Target: PEPxxWA-CTERM sorting domain-containing protein, from Sphingomonas.
Target sequence: MHIRHVLATLGALALGPAAHAAAIADFELNGTLNNSAGGSVALVNNGGALGASGITFGLNQGPTITGLGALSAYTIDVGFTLDSLNGPRGNGYVKLIDFSNLTSDSGYYSYYGHLNAYPLSDSTNAVFTADSPVRLTLSRDSAGLITAYIDGTQIYAQSDSTNQSKTLIDGLNPLTFFTDDTVTASGEASSGFVDYIRIFDSAITPGQANPVGVPEPSTWAMMIVGFGLVAAAARRRKAIPRPA
Starting binder sequence: SFKLTEEDKQEVMQRYEAFMKAAAGKGGAKALKDPKDLDITDPNSPAGLLLRQAKHELMKELKAAQ

Backbone model:
């Protein structure tokens, strides 16, 4: 009897929370562009406003990751809000991630709110909403399978048969976010906000991409600047109800 | 429902103006007097960026409260 109870207890402990993966780049954007993972991978702010909680960017002002190198597999985990689902061109495309140094239409888009891996395919359902914070987790395994999650739920899978989302072998092309390429005259872009960007060198789940530890408010002074807006919003509406 | 009082609007504007003065100081001699820098309808103007920054930090706080 004692051995069976011990084994059942050990079995239950072995089924604890999912393990976290170590990021190769971790931009938490809490008042700094620093890479919390260390190393030489860096984030460049292209004219956005860095705040206590992230970067607010205008049209074609999304940040750029440099020094990433070639990856046989990856996961990109990004928290963001789009101000619009329609850029200046008015055709429903908003570029999210570019892999080709802005020289190609290829990359990840919102297309009328669908996740689009151009030119491969769209997600079945629209998953983006203007003014709605979202977590996008995009993985590409070594066989070229793209898997995407919105707020932790898988919503897309597609083979990258034309290598549209492969990092370059020599790392010469940076990853650029929220910035349209020059092929369409940079018109497929939206302003918005990026909360964090995390990069992994394997295809992982959103649970594995979660950071270790509890976020601490490190910029009390900056929160005081926002307090008037929070108080005003709270007075206009009660607590935001959770979706039923 | 509720709506913003004139006191609430004044508090928001005071905090916004203080933030804009700090941002202009960090930009060297660039003043908040240039009309194109104050155009909140331009998504790339300094004033537009800072207004949307305040909005997005609020939205992050509200989502985290869910």
């Amino acid at each position: 009897m004692h051995i069976r109870h011990v084994l059942a207890t050990l079995g239950a402990l072995a089924l604890g929370p999912a393990a976290h993966a170590a990021a190769i780049a971790d931009f938490e954007l809490n008042g700094t562009l620093n890479n919390s993972a260390g190393g030489s991978v860096a984030l460049v702010n292209n004219g956005g406003a860095l705040g206590a909680s992230g970067i607010t960017f205008g049209l074609n002002q999304g940040p750029t990751i440099t020094g990433l190198g070639a990856l046989s597999a990856y996961t990109i985990d990004v928290g963001f809000t789009l101000d619009s689902l329609n850029g200046p061109r008015g055709n429903g495309y908003v570029k999210l991630i570019d892999f080709s140094n802005l020289t190609s239409d290829s990359g990840y888009y919102s297309y009328y709110g669908h996740l689009n891996a151009y030119p491969l395919s769209d997600s079945t359902n629209a998953v983006f909403t203007a003014d709605s914070p979202v977590r996008l987790t995009l993985s590409r395994d070594s066989a070229g399978l793209i898997t995407a999650y919105i707020d932790g739920t898988q919503i897309y899978a597609q083979s990258d048969s034309t290598n549209q989302s492969k990092t370059l072998i020599d790392g010469l092309n940076p990853l650029t976010f929220f910035t349209d390429d020059t092929v369409t005259a940079s018109g497929e872009a939206s302003s918005g906000f990026v909360d964090y960007i995390r990069i992994f060198d394997s295809a992982i789940t959103p649970g594995q991409a979660n950071p270790v530890g509890v976020p601490e408010p490190s910029t009390w002074a900056m929160m005081i600047v926002g307090f008037g807006l929070v108080a005003a919003a709270a007075r206009r509406r009660k607590a935001i109800p959770r979706p039923a | 429902s509720f709506k913003l009082t004139e006191e609430d609007k004044q508090e928001v504007m005071q905090r916004y103006e203080a933030f804009m003065k700090a941002a202009a100081g960090k930009g060297g001699a660039k003043a908040l007097k240039d009309p194109k820098d104050l155009d909140i309808t331009d998504p790339n103007s300094p004033a537009g960026l800072l207004l949307r920054q305040a909005k997005h930090e609020l939205m992050k706080e509200l989502k985290a409260a869910q």

Everything here, structures and outcomes alike, is computed: the outcomes are in silico predictions of binding, read from a model's score for the interface, and nothing has been measured.

Would the starting design, edited from R to T at position 52 on the binder's third helix, be a stronger or a weaker candidate for binding the target?

Prediction: Weaker, it seems. The model cannot place either version on the target with confidence, so no contacts are available to explain the drop. What the edit does to the side chain is clear: a long, positively charged one becomes short and neutral. The starting design remains the current lead.

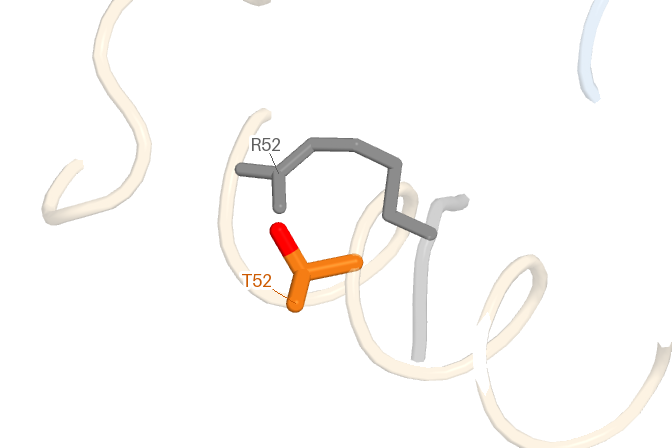
R to T at position 52, old side chain gray and new one orange; target residues would be blue, but none is close enough to be drawn. Throughout, dashed lines are the polar contacts of just the one model drawn; a bond that most other predictions lack is treated as absent in the text.

Three edits now go into the current lead together, all on the third helix: L to Q at position 50, E to G at position 57 and K to Q at position 60. Label this design as gain, loss or neutral with respect to binding.

Prediction: Loss. Again neither version settles into a trustworthy pose, so the contacts cannot say why. Together the edits remove one greasy side chain and two charged ones, and G tends to loosen a helix, but nothing here separates their effects. The lead is unchanged.

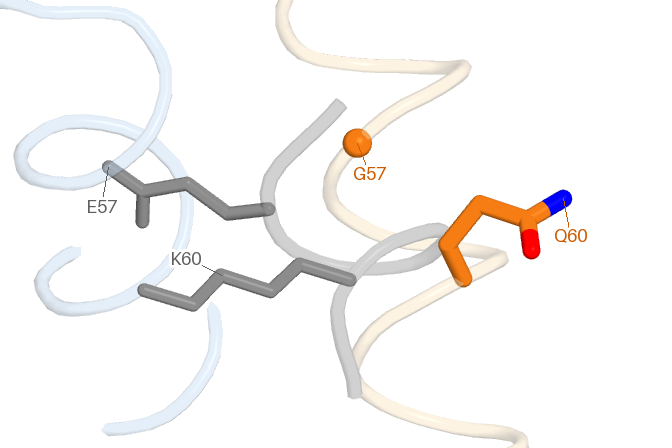
E to G at position 57 and K to Q at position 60, with no target residue close enough to be drawn.

Characterise the binding outcome of M to L at position 59, also on the third helix.

Prediction: Improved binding, by a large margin. For the first time the model places the binder with confidence, and the binder's L59 rests against D131 and P133 of the target. M and L are both hydrophobic, so the likely difference is shape: the branched, more compact L may suit this spot better. This design becomes the current lead.

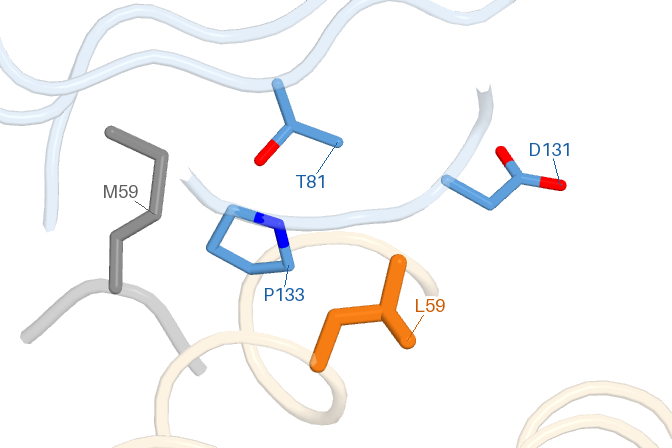
M to L at position 59, with T81, D131 and P133 of the target.

The next design combines R to T at position 52, Q to M at position 53 and H to Y at position 56. With respect to the target, is it predicted to be an improvement on the current lead?

Prediction: No, a large step backward. In the lead, the binder's R52 pairs its charge with the target's D83, hydrogen-bonds to the backbone of F57 and lies against T56. Q53 also touches T56, while H56 sits against T81, G192 and F193 and hydrogen-bonds to D83. With the three edits, the confident pose is gone. Losing the positive charge that faces D83 is a plausible cause, but the edits came together and none can be blamed alone. The lead stays.

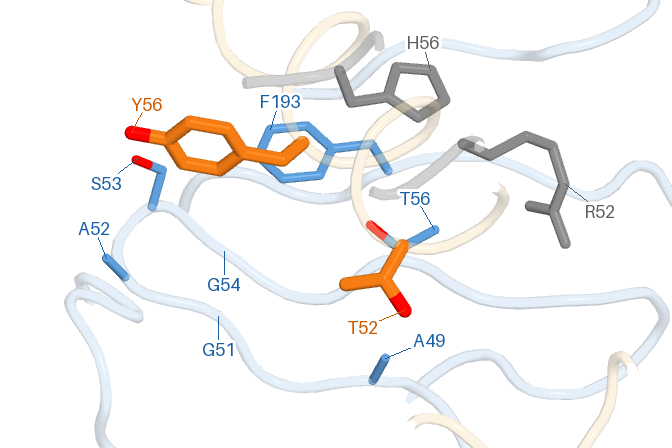
H to Y at position 56 and R to T at position 52, with target residues including A49, S53, T56 and F193.

Would a design with F to M at position 2, in the loop at the binder's start, R to A at position 52 and H to N at position 56 be a stronger or a weaker candidate?

Prediction: Weaker, it seems, and by a lot. F2 has only a faint contact with the target's S132 and D151, so the lead has little to lose there. R52 and H56 hold the more substantial contacts just described, and no confident pose survives to show what replaces them. A, like T, cannot offer a charge to D83, which may contribute, though the three edits are not separated. The lead is kept.

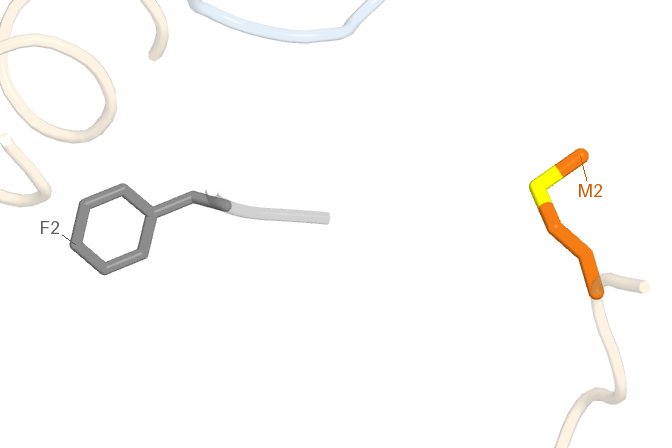
F to M at position 2, with no target residue close enough to be drawn.

Label the edit L to F at position 49, on the third helix, as gain, loss or neutral.

Prediction: Loss, and a large one. In the lead, the binder's L49 nestles against the target's T56 and F57. With F there, the model no longer finds a confident pose. F is hydrophobic too, so greasiness is not what goes missing; its larger ring may simply be too big for the space. The lead does not change.

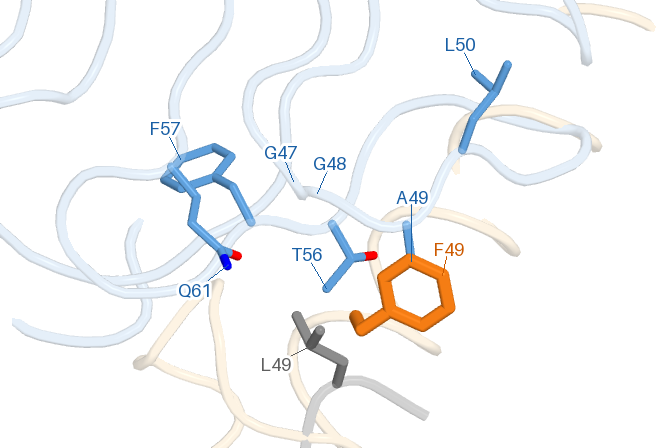
L to F at position 49, with target residues including A49, T56, F57 and Q61.

Characterise the binding outcome of three edits made together: L to N at position 38, in a loop, L to M at position 59 and K to R at position 63, the last two on the third helix.

Prediction: Impaired binding, severely so. L38 has no lasting contact with the target. L59 touches D131 and P133, and K63 forms a salt bridge with D151, rests on P133 and hydrogen-bonds to its backbone. The confident pose disappears. The edit at position 59 reverses the one that, alone, brought a large predicted gain, so it is a reasonable suspect, but the shares of the other two remain unknown. The lead stands.

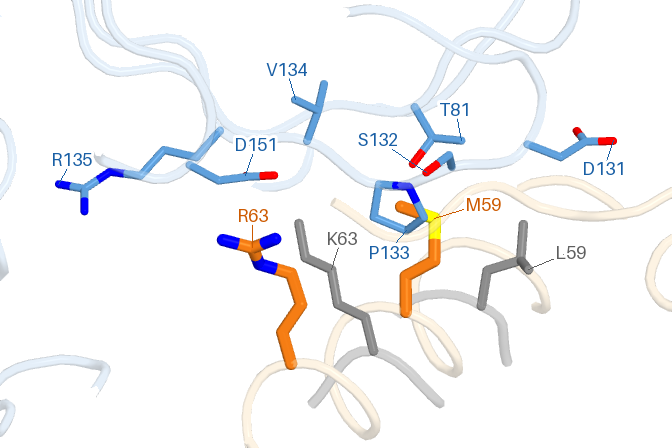
K to R at position 63 and L to M at position 59, with target residues including D131, P133 and D151.

With respect to the target, is R to G at position 52, made alone, predicted to be an improvement on the current lead?

Prediction: No, a large step backward. This time position 52 is tested by itself in a lead with a confident pose. G has no side chain to replace R52's salt bridge with D83, its hydrogen bond to the backbone of F57 or its contact with T56, and the pose is lost. Missing charge and reach probably explain much of this, though G may also loosen the helix. The lead remains.

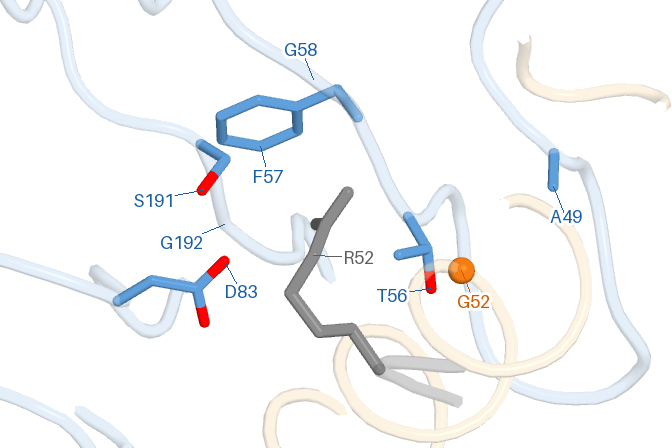
R to G at position 52, with target residues including T56, F57 and D83.

Would R to H at position 15, on the binder's first helix, make a stronger or a weaker candidate?

Prediction: Weaker, it seems, and far weaker. R15 makes no lasting contact with the target in the lead, yet the edited design has no confident pose. The contacts do not explain this result. The lead is unchanged.

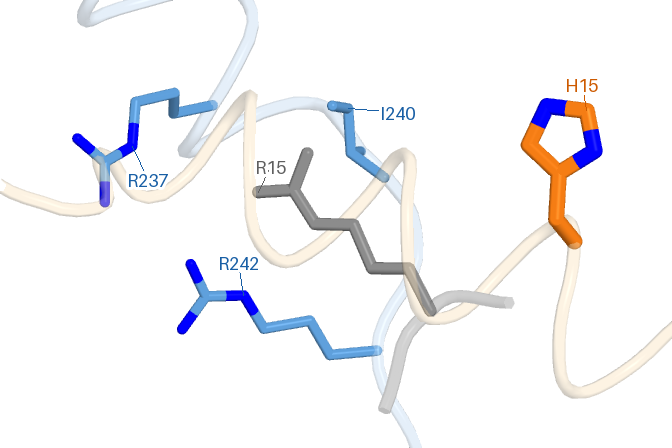
R to H at position 15, with R237, I240 and R242 of the target.

Label a design with Q to R at position 14 on the first helix, L to M at position 32 on the second and Q to M at position 53 on the third as gain, loss or neutral.

Prediction: Gain, and a large one. Positions 14 and 32 have no steady target contact before or after. At position 53, Q touches the target's T56, whereas M reaches both T56 and A49 as the pose shifts. A hydrophobic side chain plausibly suits A49 better than a polar one, but the edits arrive together, so the gain cannot be assigned to M53 alone. All three are carried forward in the new lead.

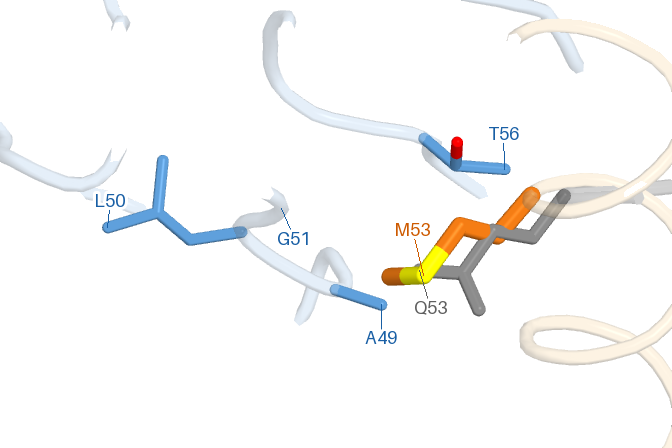
Q to M at position 53, with A49, L50, G51 and T56 of the target.

Characterise the binding outcome of N to F at position 44, in the loop before the third helix.

Prediction: Impaired binding, by a large margin. The binder's N44 sits against the target's G58 and L59 and hydrogen-bonds to the backbone of L59. F has no polar side-chain group to make that bond, and it is much bulkier; either could matter. No confident pose remains, and the lead is kept.

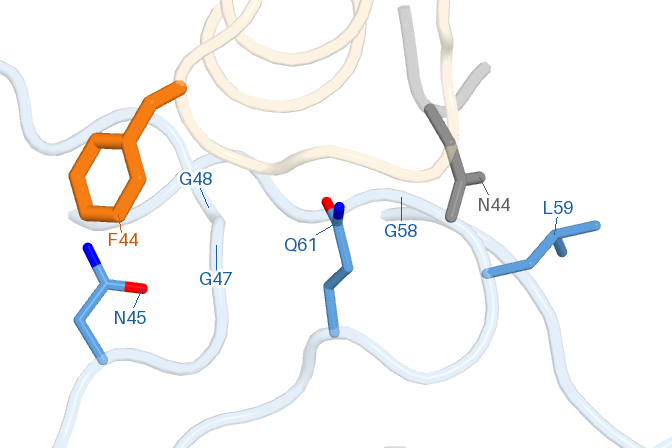
N to F at position 44, with target residues including G58, L59 and Q61.

With respect to the target, is a design with F to M at position 2 and H to F at position 56 predicted to be an improvement on the current lead?

Prediction: Yes, a clear improvement. F2 gives up its contacts with S132 and P133, and M2 finds no steady ones. At position 56, H touches T81, G192 and F193 and hydrogen-bonds to D83; F loses that bond but lies against T56, T81, D83, G192 and F193. The pose shifts, and the binder's E57 now meets S53. A larger aromatic surface beside F193 may help, though the two edits are not tested apart. Both enter the new lead.

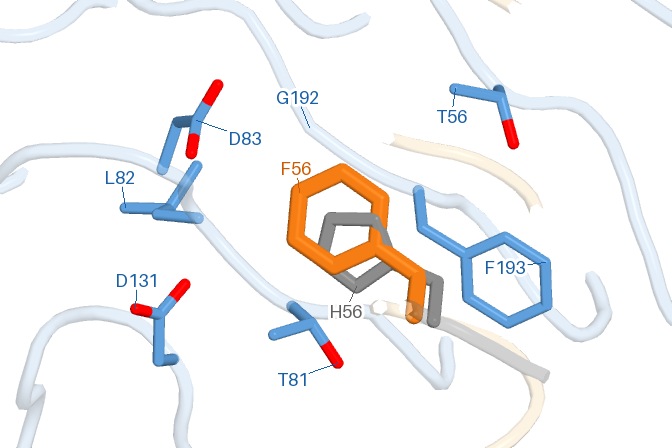
H to F at position 56, with target residues including T56, T81, D83 and F193.

Would L to F at position 49, tried again in this changed lead, be a stronger or a weaker candidate?

Prediction: Weaker, it seems, and again by a lot. Here the pose can be read. F49 keeps T56 and F57 and adds A49, and R52 gains a hydrogen bond to the backbone of F57. Yet the pose shifts: the binder's P43 loses L59 and S191, and N44 loses its packing against G58. The bulkier ring may gain its own contacts at the expense of the neighboring loop. The lead stays.

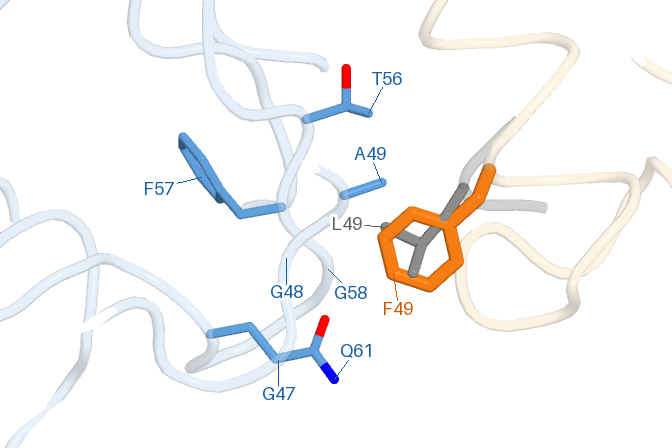
L to F at position 49, with target residues including A49, T56, F57 and G58.

Label L to Y at position 38, in a loop, as gain, loss or neutral.

Prediction: Neutral. Neither L38 nor Y38 has a steady contact with the target, which fits an outcome that hardly moves. The pose shifts a little, giving the binder's K60 a hydrogen bond to the backbone of S53, but no clear predicted benefit follows. The edit is not adopted.

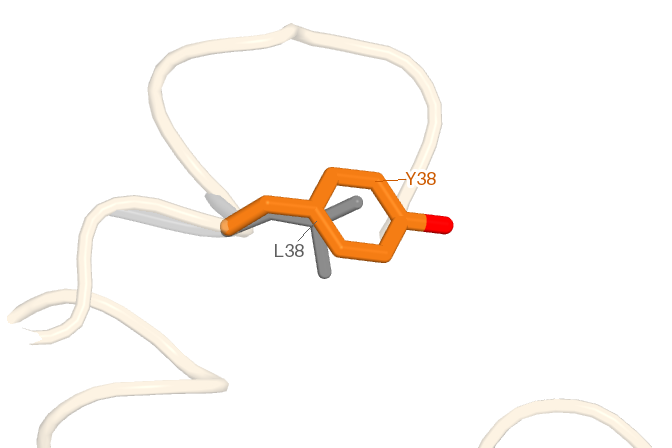
L to Y at position 38, with no target residue close enough to be drawn.

Characterise the binding outcome of L to M at position 49.

Prediction: Impaired binding, by a large margin. L49 sits against T56 and F57; M49 holds no steady target contact, and the binder takes up a different pose. M is also hydrophobic, so greasiness alone does not seem to satisfy this position; the shape of L appears to matter. The lead is unchanged.

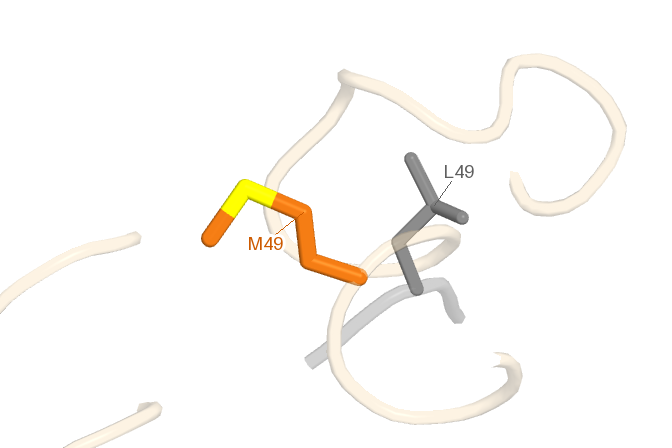
L to M at position 49, with no target residue close enough to be drawn.

The overall best is therefore the design that gained M2 and F56, which also carries R14, M32, M53 and L59. It is predicted to be far better than the starting design.
Final binder sequence: SMKLTEEDKQEVMRRYEAFMKAAAGKGGAKAMKDPKDLDITDPNSPAGLLLRMAKFELLKELKAAQ

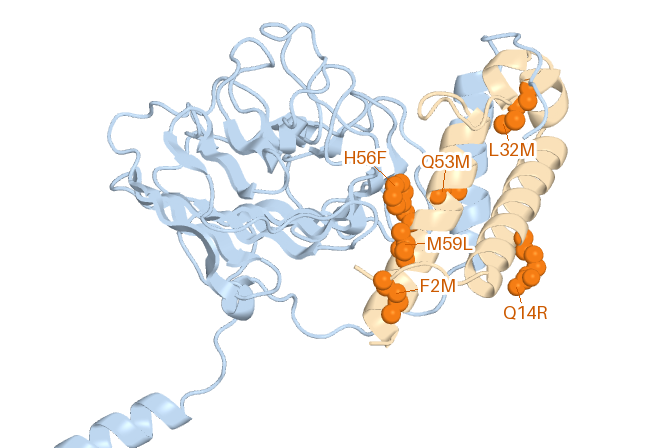
The whole final complex, target pale blue and binder pale orange, with the side chains that differ from the start as orange spheres.

What does this target want from a binder? The predictions favor a third helix that offers hydrophobic side chains flanked by positive charges. Position 49 wants L, against the target's T56 and F57; F and M both fare far worse there. Position 59 favors L over M, beside D131 and P133. M at position 53 and F at position 56 belong to the best design, but each arrived with other edits, so their individual value is likely rather than shown.

The target's acidic residues call for positive partners. R52 pairs with D83, and every design that replaces it is predicted to be worse, including G on its own in a confidently placed lead. K55 pairs with D83 and D131, K60 with D195 and K63 with D151. These lysines look worth keeping, though none is tested alone. In the loop before the helix, N44 suits the backbone of L59, and P43 adds contacts with L59 and S191.

What to avoid, on these predictions, is bulk at positions 44 and 49, and loss of charge at position 52. Position 38 seems tolerant of Y. Position 15 is a caution: it touches nothing steadily, yet changing R to H there is predicted to be costly, for reasons the contacts do not reveal.